User: An arginine on one of the target's helices sits among several VH side chains in this antibody Fv. How do swaps around that site fare?

The target, an anti-anti-sigma factor from Nocardioidaceae: MRTPAHVLLHDEAVVTLTEADVAEGTAELRWQLRDLVLSGVRRIVVDVAAIDRLPSTTLAALLSAHRACRARGGGVRIRNPNRATLDLLRHTGLHRVFAVEPAPAATDR

The starting Fv, numbered sequentially along each chain: VH: EVKLEESGGGLVQPGGSMKLSCVASRFTFREFFMNWVRQSPEKGLEWVAQIDPIDYDYATHYAESVKGRFTISRDDSKSSVYLQMNNLRAEDTGIYYCTGETFENWGQGTLVTVSA VL: DIVMTQAAPSVPVTPGESVSISCRSSKSLKNSFGIELLYWFLQRPGQSPQLLIYRASNRASGVPDRFSGSGSGTAFTLRISRVEAEDVGVYYCMQSRSPRITFGAGTKLELK

Folding the sequences together gives this model.
Amino acid sequence: MRTPAHVLLHDEAVVTLTEADVAEGTAELRWQLRDLVLSGVRRIVVDVAAIDRLPSTTLAALLSAHRACRARGGGVRIRNPNRATLDLLRHTGLHRVFAVEPAPAATDR
Amino acid sequence: EVKLEESGGGLVQPGGSMKLSCVASRFTFREFFMNWVRQSPEKGLEWVAQIDPIDYDYATHYAESVKGRFTISRDDSKSSVYLQMNNLRAEDTGIYYCTGETFENWGQGTLVTVSA
Amino acid sequence: DIVMTQAAPSVPVTPGESVSISCRSSKSLKNSFGIELLYWFLQRPGQSPQLLIYRASNRASGVPDRFSGSGSGTAFTLRISRVEAEDVGVYYCMQSRSPRITFGAGTKLELK
């Protein structure tokens, strides 16, 4: 779709992940993110404040949603990552893909 | 502007087969969900099938009335979606529209008539 | 499948009047994020369907503000204030809460 954003006026949603969501595996999360994209959401904020360790399968589901949103003029942002999550994003190179909020504190490591 | 153009409709006998095509222009087709919706005087608008983009593994979804007889498919390199219709029945008669995931862009439709 | 019911098959109206068209669903259309996955369409004679309302209450681009949608869960209403001659046609509701999308049977708006 190359249609401008004004066709879909409410195009942002916040998804708050819990340890239970992550523990159930990625199938339900992938379905929920698909449901958001299909409903016209183009910007997804994924709040991971409650997640101690973000599984790589969860990160893959977020990347799929990000690509779908980006095709529609938006993207996925990660809110409240802990240090382990930030390190994972750096290690995978995905810190260049996902916007992070709040911005991480500078580190010398 | 976005254009959707359906083709392939016509007259077919009950039990026959037909393949519809829809060509999209002016967008990155491979990343979008696509639908077929049909319309008849008896039932009005009736959703028929949906196909997911590559990021959702090209999954397909069908109305109960066509499941097992119809197959939706896509060719992203040609910006096209298809509907293979087998074992056609009189109740499959109608105008078949191709429409995108937001249902904001519709083609003009292609008429399918299933008649003895 | 989610059944969509539009109880009135037709509604006669005089230009300038306001009308409401009802749609009910057999299951809640609210997803886990609180979004109502309910759409309204107008099909004018001889034309393809036109999206009017998405997510129960949001007007599609180019749709006049005399069209408004409301409702939640299983009961939804399309209101048309100050009906005009070009509003004649068939109005359909549709749900996308389920992968098996379904439409209502339609409500025809006719001028008296």
């Amino acid at each position: 779709m190359r249609t401008p954003a004004h066709v879909l006026l409410h195009d942002e949603a916040v998804v708050t992940l819990t340890e239970a969501d992550v523990a159930e595996g990625t199938a339900e999360l992938r379905w929920q993110l698909r449901d958001l994209v299909l409903s016209g959401v183009r910007r997804i904020v994924v709040d991971v404040a409650a997640i101690d360790r973000l599984p790589s399968t969860t990160l893959a589901a977020l990347l799929s949603a990000h690509r779908a949103c980006r095709a529609r003029g938006g993207g996925v942002r990660i809110r409240n990552p802990n240090r382990a999550t930030l390190d994972l994003l750096r290690h995978t190179g995905l810190h260049r893909v996902f916007a992070v909020e709040p911005a991480p504190a500078a580190t010398d490591r | 502007e976005v254009k959707l153009e359906e083709s392939g409709g016509g007259l077919v006998q009950p039990g026959g087969s037909m393949k519809l095509s829809c060509v999209a222009s002016r967008f990155t087709f491979r990343e979008f969900f696509m639908n077929w919706v049909r319309q008849s005087p008896e039932k009005g608008l009736e959703w028929v099938a949906q196909i997911d983009p590559i990021d959702y593994d090209y999954a397909t979804h069908y109305a109960e009335s066509v499941k097992g007889r119809f197959t939706i498919s896509r060719d992203d390199s040609k910006s096209s979606v298809y509907l293979q219709m087998n074992n056609l029945r009189a109740e499959d008669t109608g105008i078949y529209y191709c429409t995108g995931e937001t249902f904001e862009n519709w083609g003009q439709g292609t008429l399918v008539t299933v008649s003895a | 499948d989610i059944v969509m019911t539009q109880a009135a098959p037709s509604v006669p109206v005089t230009p300038g009047e306001s009308v409401s068209i009802s749609c009910r669903s057999s299951k809640s259309l609210k997803n886990s994020f609180g979004i109502e996955l309910l759409y309204w369409f107008l099909q004018r004679p001889g034309q393809s369907p036109q999206l009017l309302i998405y997510r129960a209450s949001n007007r599609a681009s180019g749709v006049p503000d005399r069209f408004s949608g409301s409702g939640s869960g299983t009961a939804f209403t399309l209101r048309i204030s100050r009906v005009e001659a070009e509003d004649v046609g068939v109005y359909y509701c549709m749900q996308s809460r389920s992968p098996r999308i379904t439409f209502g049977a339609g409500t025809k708006l006719e001028l008296k």

Reply: That is target Arg34, which pairs with VH Asp52 and hydrogen-bonds to VH Gln50 and His61. All structures and binding changes here are computed, and none is confirmed by measurement.

User: VH Phe32 rests on target Arg72, and VH Phe33 on Arg34 and Leu38. Is binding diminished by phenylalanine 32 to leucine with phenylalanine 33 to tyrosine?

Reply: Yes, it is predicted to weaken. No reliable pose emerges to show why.

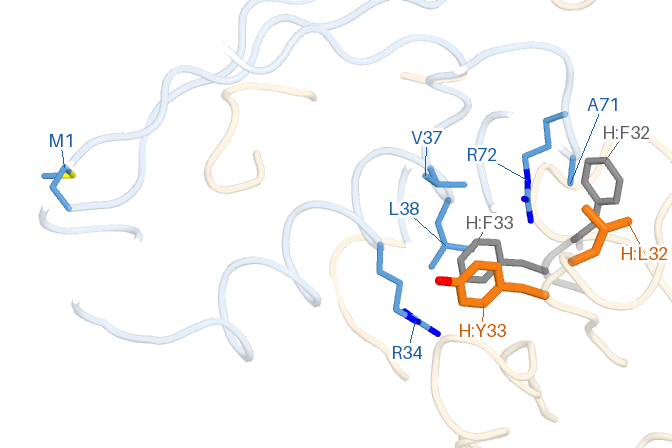
VH phenylalanine 32 to leucine and phenylalanine 33 to tyrosine near target Arg34, Leu38 and Arg72, with old side chains gray, new ones orange and the target blue. Here and below, any dashes link polar atoms that lie close in one sampled model; the description keeps to bonds found in a majority of the models.

User: In VH, Phe32 lies against target Arg72, Glu101 pairs with it, Asp55 grazes Arg67 and Tyr56 covers Arg34. Do phenylalanine 32 to threonine, aspartate 55 to serine, tyrosine 56 to lysine and glutamate 101 to leucine push affinity up or down?

Reply: Far down, by prediction. The pose is uncertain, but trading away acids and adding lysine probably suits this arginine-rich surface poorly.

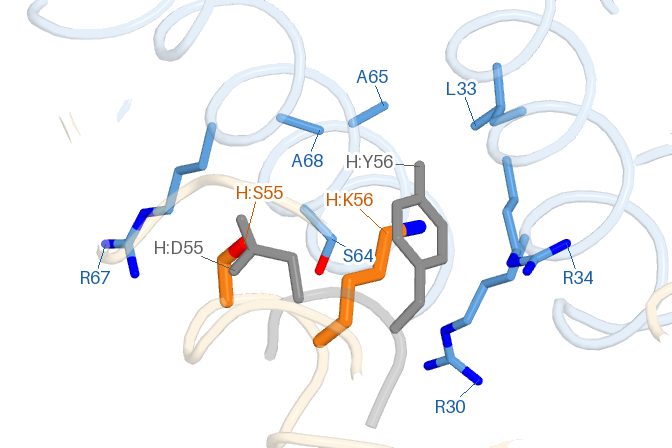
VH aspartate 55 to serine and tyrosine 56 to lysine near target Arg30, Arg34 and Arg67.

User: Take VH aspartate 55 to asparagine and tyrosine 56 to histidine, with VL leucine 37 to tyrosine and arginine 55 to tyrosine. Both old VL residues touch target Ser39, the arginine only faintly. Is this a better binder?

Reply: No, a much poorer one is predicted, with no trustworthy pose to single out a cause.

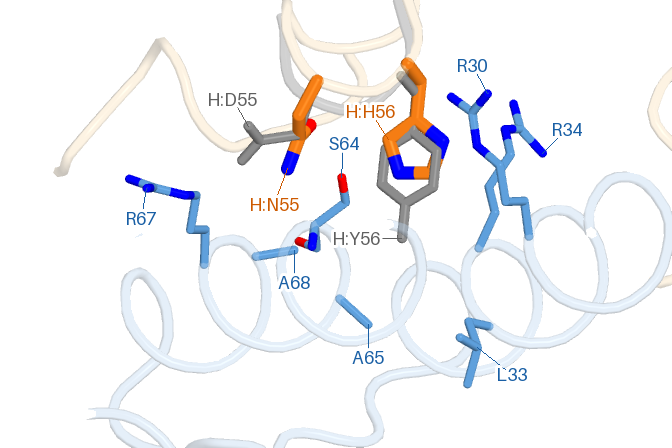
VH aspartate 55 to asparagine and tyrosine 56 to histidine, overlaid on the earlier pose near target Arg34 and Arg67.

User: In VH, Arg26 has no lasting contact, Glu31 meets target Ala71 and Arg72, and Phe33 and Gln50 meet Arg34 and Leu38. Should I expect a boost from arginine 26 to aspartate, glutamate 31 to tryptophan, phenylalanine 33 to tyrosine and glutamine 50 to phenylalanine?

Reply: No, expect a steep decline. The pose is unresolved, though phenylalanine cannot supply glutamine's hydrogen bond.

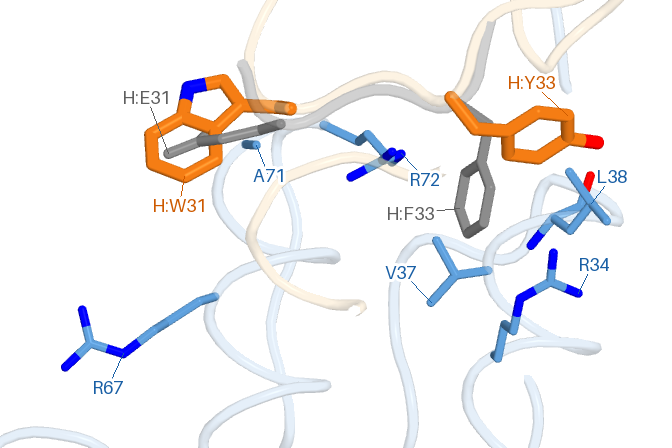
VH glutamate 31 to tryptophan and phenylalanine 33 to tyrosine, overlaid on the earlier pose near target Arg34 and Ala71.

User: VL Tyr54 only brushes target Leu9. Does tyrosine 54 to serine diminish binding?

Reply: No, predicted binding is about the same, so the start remains the current lead. Serine makes no steady contact, and VH Asp57 loses its salt bridge to target Arg30. The ring seems dispensable.

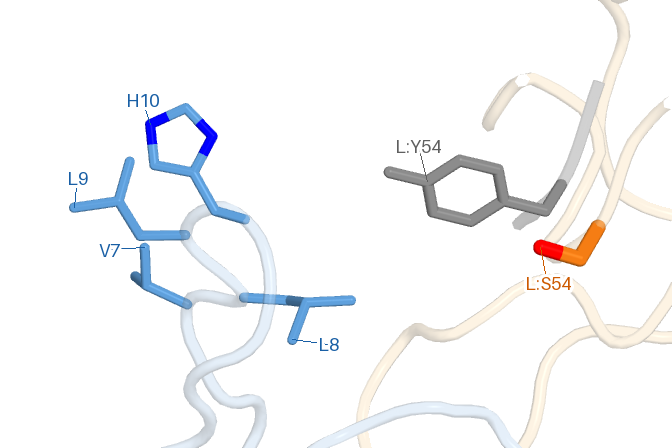
VL tyrosine 54 to serine near target Leu9.

User: Which way does affinity go with VH phenylalanine 33 to tyrosine and glutamine 50 to glutamate, both at target Arg34, plus VL tyrosine 39 to glutamate and asparagine 58 to lysine? VL Tyr39 skims Leu38 and Ser39; Asn58 has no steady partner.

Reply: Sharply down, in the prediction, without a dependable pose. Acids beside the greasy Leu38 may be costly.

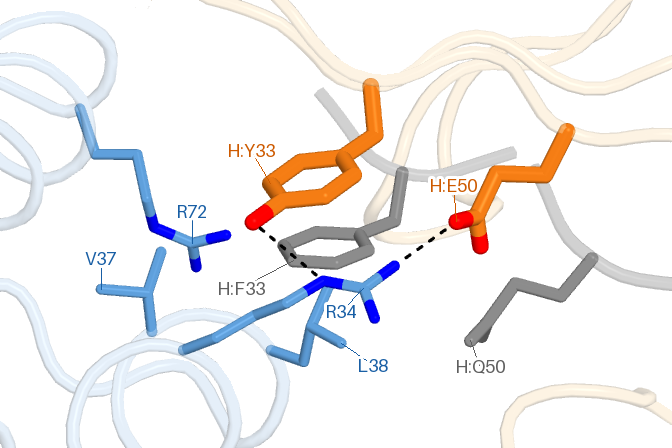
VH phenylalanine 33 to tyrosine and glutamine 50 to glutamate near target Arg34 and Leu38.

User: VL Tyr54 grazes target Leu9, and VL Arg55 the Ser39 region. Does the mutant with tyrosine 54 to valine and arginine 55 to phenylalanine beat the current lead?

Reply: No, it is modelled as poorer. The pose moves, setting the valine and VH Thr102 on target His6 and the phenylalanine on Ser39, while the Arg30 salt bridge goes. The previous swap at VL 54 loses that bridge harmlessly, so the cause is unclear.

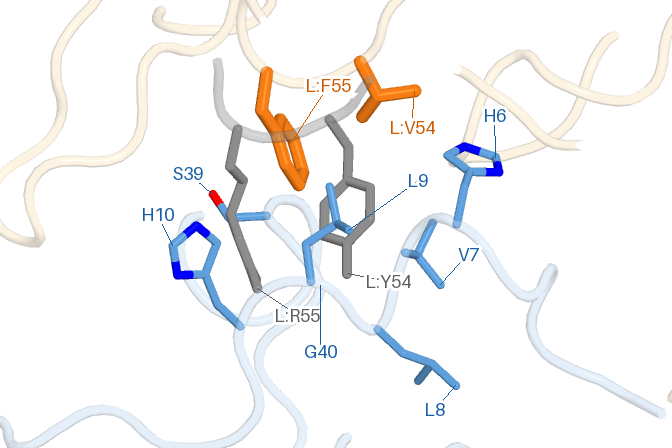
VL tyrosine 54 to valine and arginine 55 to phenylalanine near target His6 and Ser39.

User: At that same light contact, should VL arginine 55 to asparagine boost binding?

Reply: No, expect little change. In a shifted pose, asparagine hydrogen-bonds to the target's Ser39 backbone, apparently an even trade.

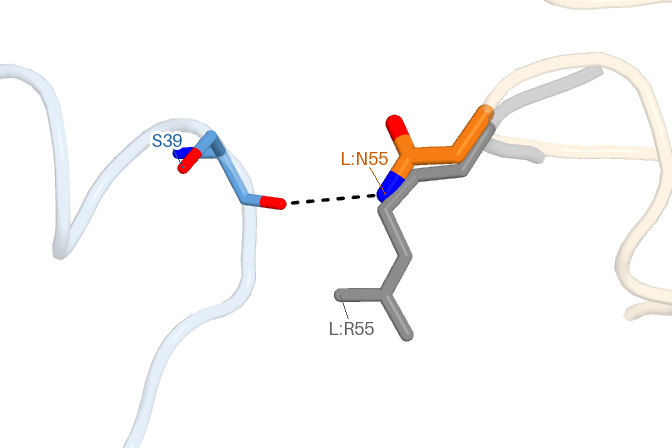
VL arginine 55 to asparagine by target Ser39, with the old binder overlaid on the new pose.

User: VL Asn31 hydrogen-bonds to target Asp35. Is binding diminished by VL asparagine 31 to tryptophan and arginine 55 to tyrosine, plus VH phenylalanine 32 to tyrosine and phenylalanine 33 to tyrosine, at Arg72 and Arg34?

Reply: Yes, by prediction. No clear pose emerges, although every swap brings a large ring that could crowd the interface.

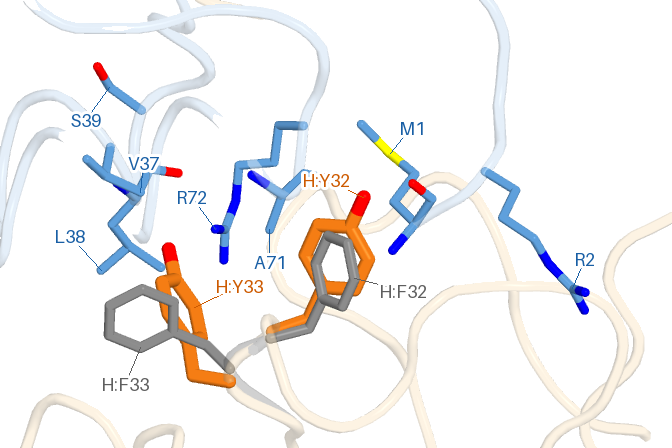
VH phenylalanine 32 to tyrosine and phenylalanine 33 to tyrosine, overlaid on the earlier pose near target Leu38 and Arg72.

User: VH Phe27 skims target Met1, while VH Glu31 touches Ala71 and makes a backbone hydrogen bond with Arg72. Do phenylalanine 27 to aspartate and glutamate 31 to phenylalanine move affinity up or down?

Reply: Far up, by prediction, making this the current lead. Asp27 has no steady contact, but Phe31 lies against target Arg67 and Ala71. As the pose shifts, VH Asp55 pairs with Arg67, VH Thr28 reaches Ala71 and VH Phe32 leaves Arg72. A ring plausibly suits alanine and the arginine's aliphatic stem, though the swaps share credit.

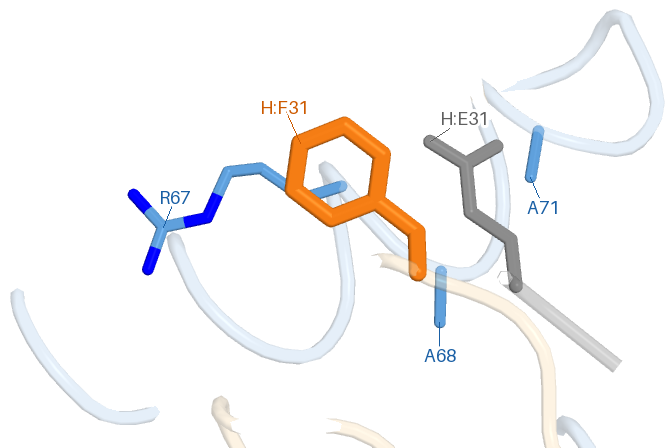
VH glutamate 31 to phenylalanine near target Arg67, Ala68 and Ala71.

User: VL Ile101 has no steady target contact. Does isoleucine 101 to tyrosine make a better binder?

Reply: Yes, a better one is predicted, and it becomes the current lead. Tyrosine just reaches target Leu38, while VH Thr28 leaves Ala71. So faint a contact hardly explains the gain.

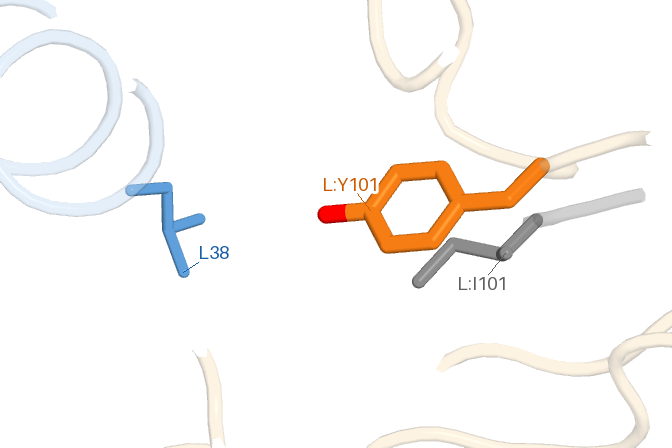
VL isoleucine 101 to tyrosine near target Leu38.

User: VH Phe33 still covers target Arg34 and Leu38. Should phenylalanine 33 to tyrosine alone boost binding?

Reply: No, expect a large decline. Tyrosine keeps both partners, and contacts with target Arg72 and Asp35 return elsewhere, but the Arg30 salt bridge goes. Perhaps the hydroxyl is cramped or buried unpaired, which would fit the earlier mutants carrying it.

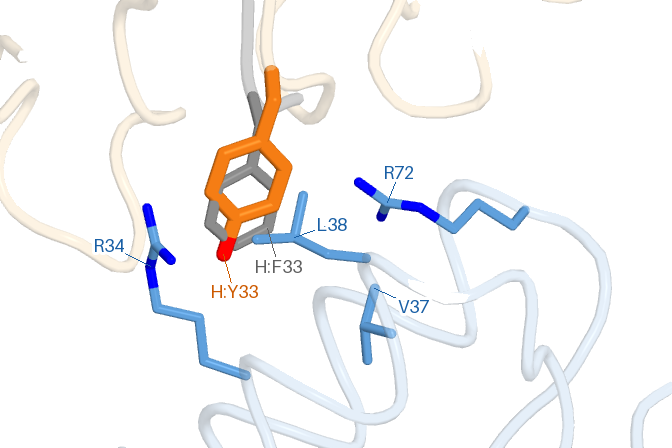
VH phenylalanine 33 to tyrosine near target Arg34, Val37 and Leu38.

User: VH Phe31 rests on target Arg67 and Ala71. Does phenylalanine 31 to leucine diminish binding?

Reply: Yes, predicted binding falls. Leucine keeps Ala71 and regains the backbone bond with Arg72, but misses Arg67, which also loses VH Asp55. The flat ring seems to fit this patch better.

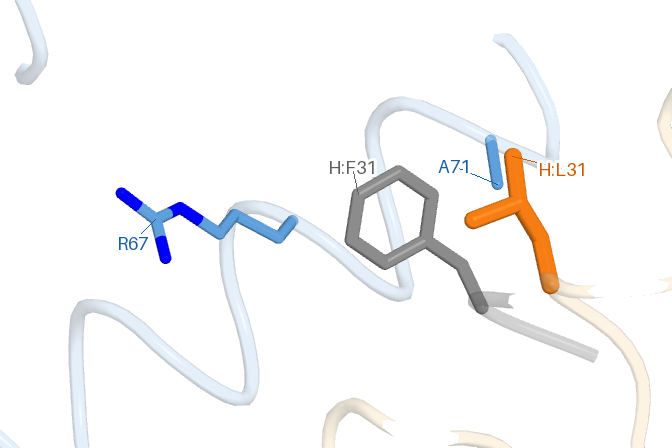
VH phenylalanine 31 to leucine near target Arg67 and Ala71.

User: Consider VH phenylalanine 29 to isoleucine, isoleucine 54 to lysine and tyrosine 56 to phenylalanine, with VL serine 96 to lysine. Only Tyr56 has steady contacts, with target Arg30 and Arg34. Up or down?

Reply: Up, in the prediction, so this is now the current lead. In a shifted pose, Phe56 meets target Arg34, Val37 and Ala68, while VL Lys96 lies along Leu38 and hydrogen-bonds to its backbone. Ile29 and Lys54 make no steady contact. VH Phe31 leaves Arg67, and VH Gln50 loses its Arg34 bond. Better nonpolar packing and lysine's reach may both help, but neither is isolated.

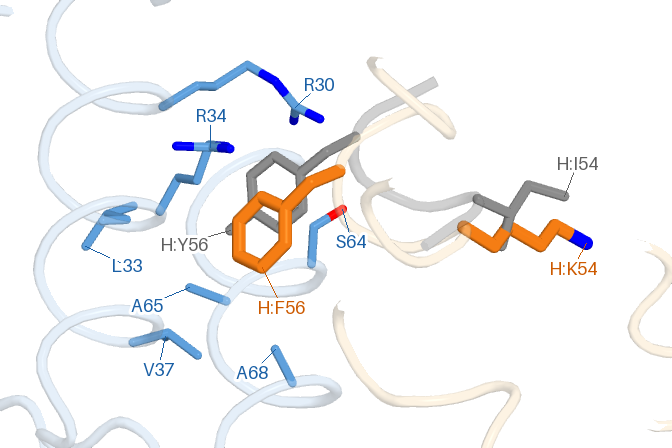
VH tyrosine 56 to phenylalanine and isoleucine 54 to lysine near target Arg34, Val37 and Ala68.

User: VH Asp27 lacks a partner, VH Phe31 meets target Ala71 and Arg72, VH Phe56 covers Arg34, Val37 and Ala68, and VL Leu37 touches Ser39. Do VH aspartate 27 to phenylalanine, phenylalanine 31 to aspartate and phenylalanine 56 to tyrosine, with VL leucine 37 to tyrosine, make a better binder?

Reply: No, a poorer one is predicted. The pose shifts, and VL Tyr37 bonds to the target's Asp35 backbone. Asp31 keeps its predecessor's partners, but Tyr56 loses Val37 and VH Phe32 leaves Ala71. Thinner nonpolar packing may outweigh the new polar contacts.

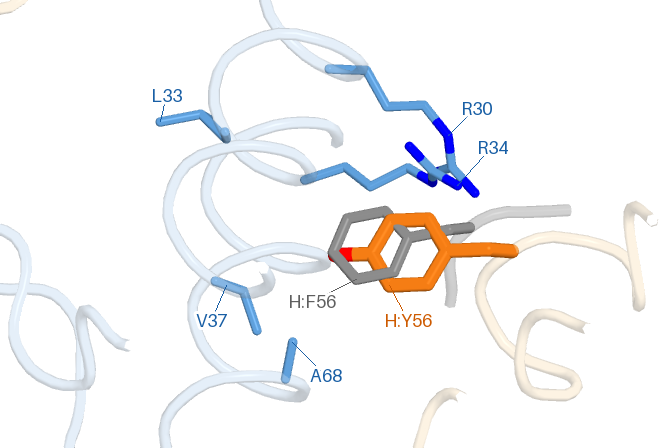
VH phenylalanine 56 to tyrosine near target Arg34, Val37 and Ala68.

User: Which design is best overall?

Reply: The current lead, predicted to bind far better than the start. It carries VH Asp27, Ile29, Phe31, Lys54 and Phe56, with VL Lys96 and Tyr101.

Its sequence: VH: EVKLEESGGGLVQPGGSMKLSCVASRDTIRFFFMNWVRQSPEKGLEWVAQIDPKDFDYATHYAESVKGRFTISRDDSKSSVYLQMNNLRAEDTGIYYCTGETFENWGQGTLVTVSA VL: DIVMTQAAPSVPVTPGESVSISCRSSKSLKNSFGIELLYWFLQRPGQSPQLLIYRASNRASGVPDRFSGSGSGTAFTLRISRVEAEDVGVYYCMQKRSPRYTFGAGTKLELK

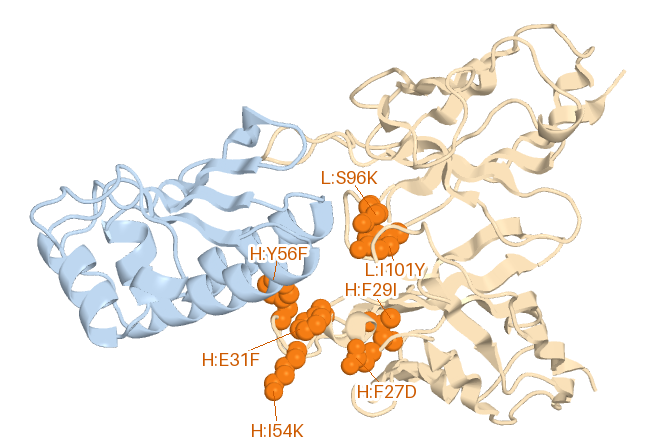
The final complex, with the target pale blue, the binder pale orange and changed side chains as orange spheres.

User: What does this target want from a binder?

Reply: The predictions favor acids for its arginines: VH Asp57 for Arg30, Asp52 for Arg34, Asp55 for Arg67 and Glu101 for Arg72. They favor phenylalanines alongside, at VH 31 and 32 over target Ala71, VH 33 over Arg34 and Leu38, and VH 56 over Val37 and Ala68. Single swaps support the rings at VH 31 and 33, and tyrosine at VL 101.

In VL, Phe33 covers target Gln32 and Leu36, while polar Asn31, Arg55 and Lys96 hydrogen-bond along target Leu38 to Gly40. VL 54 tolerates serine, and VL 55 asparagine.

The predictions argue against tyrosine at VH 33, leucine at VH 31 and, less certainly, removing the acids that face the arginines.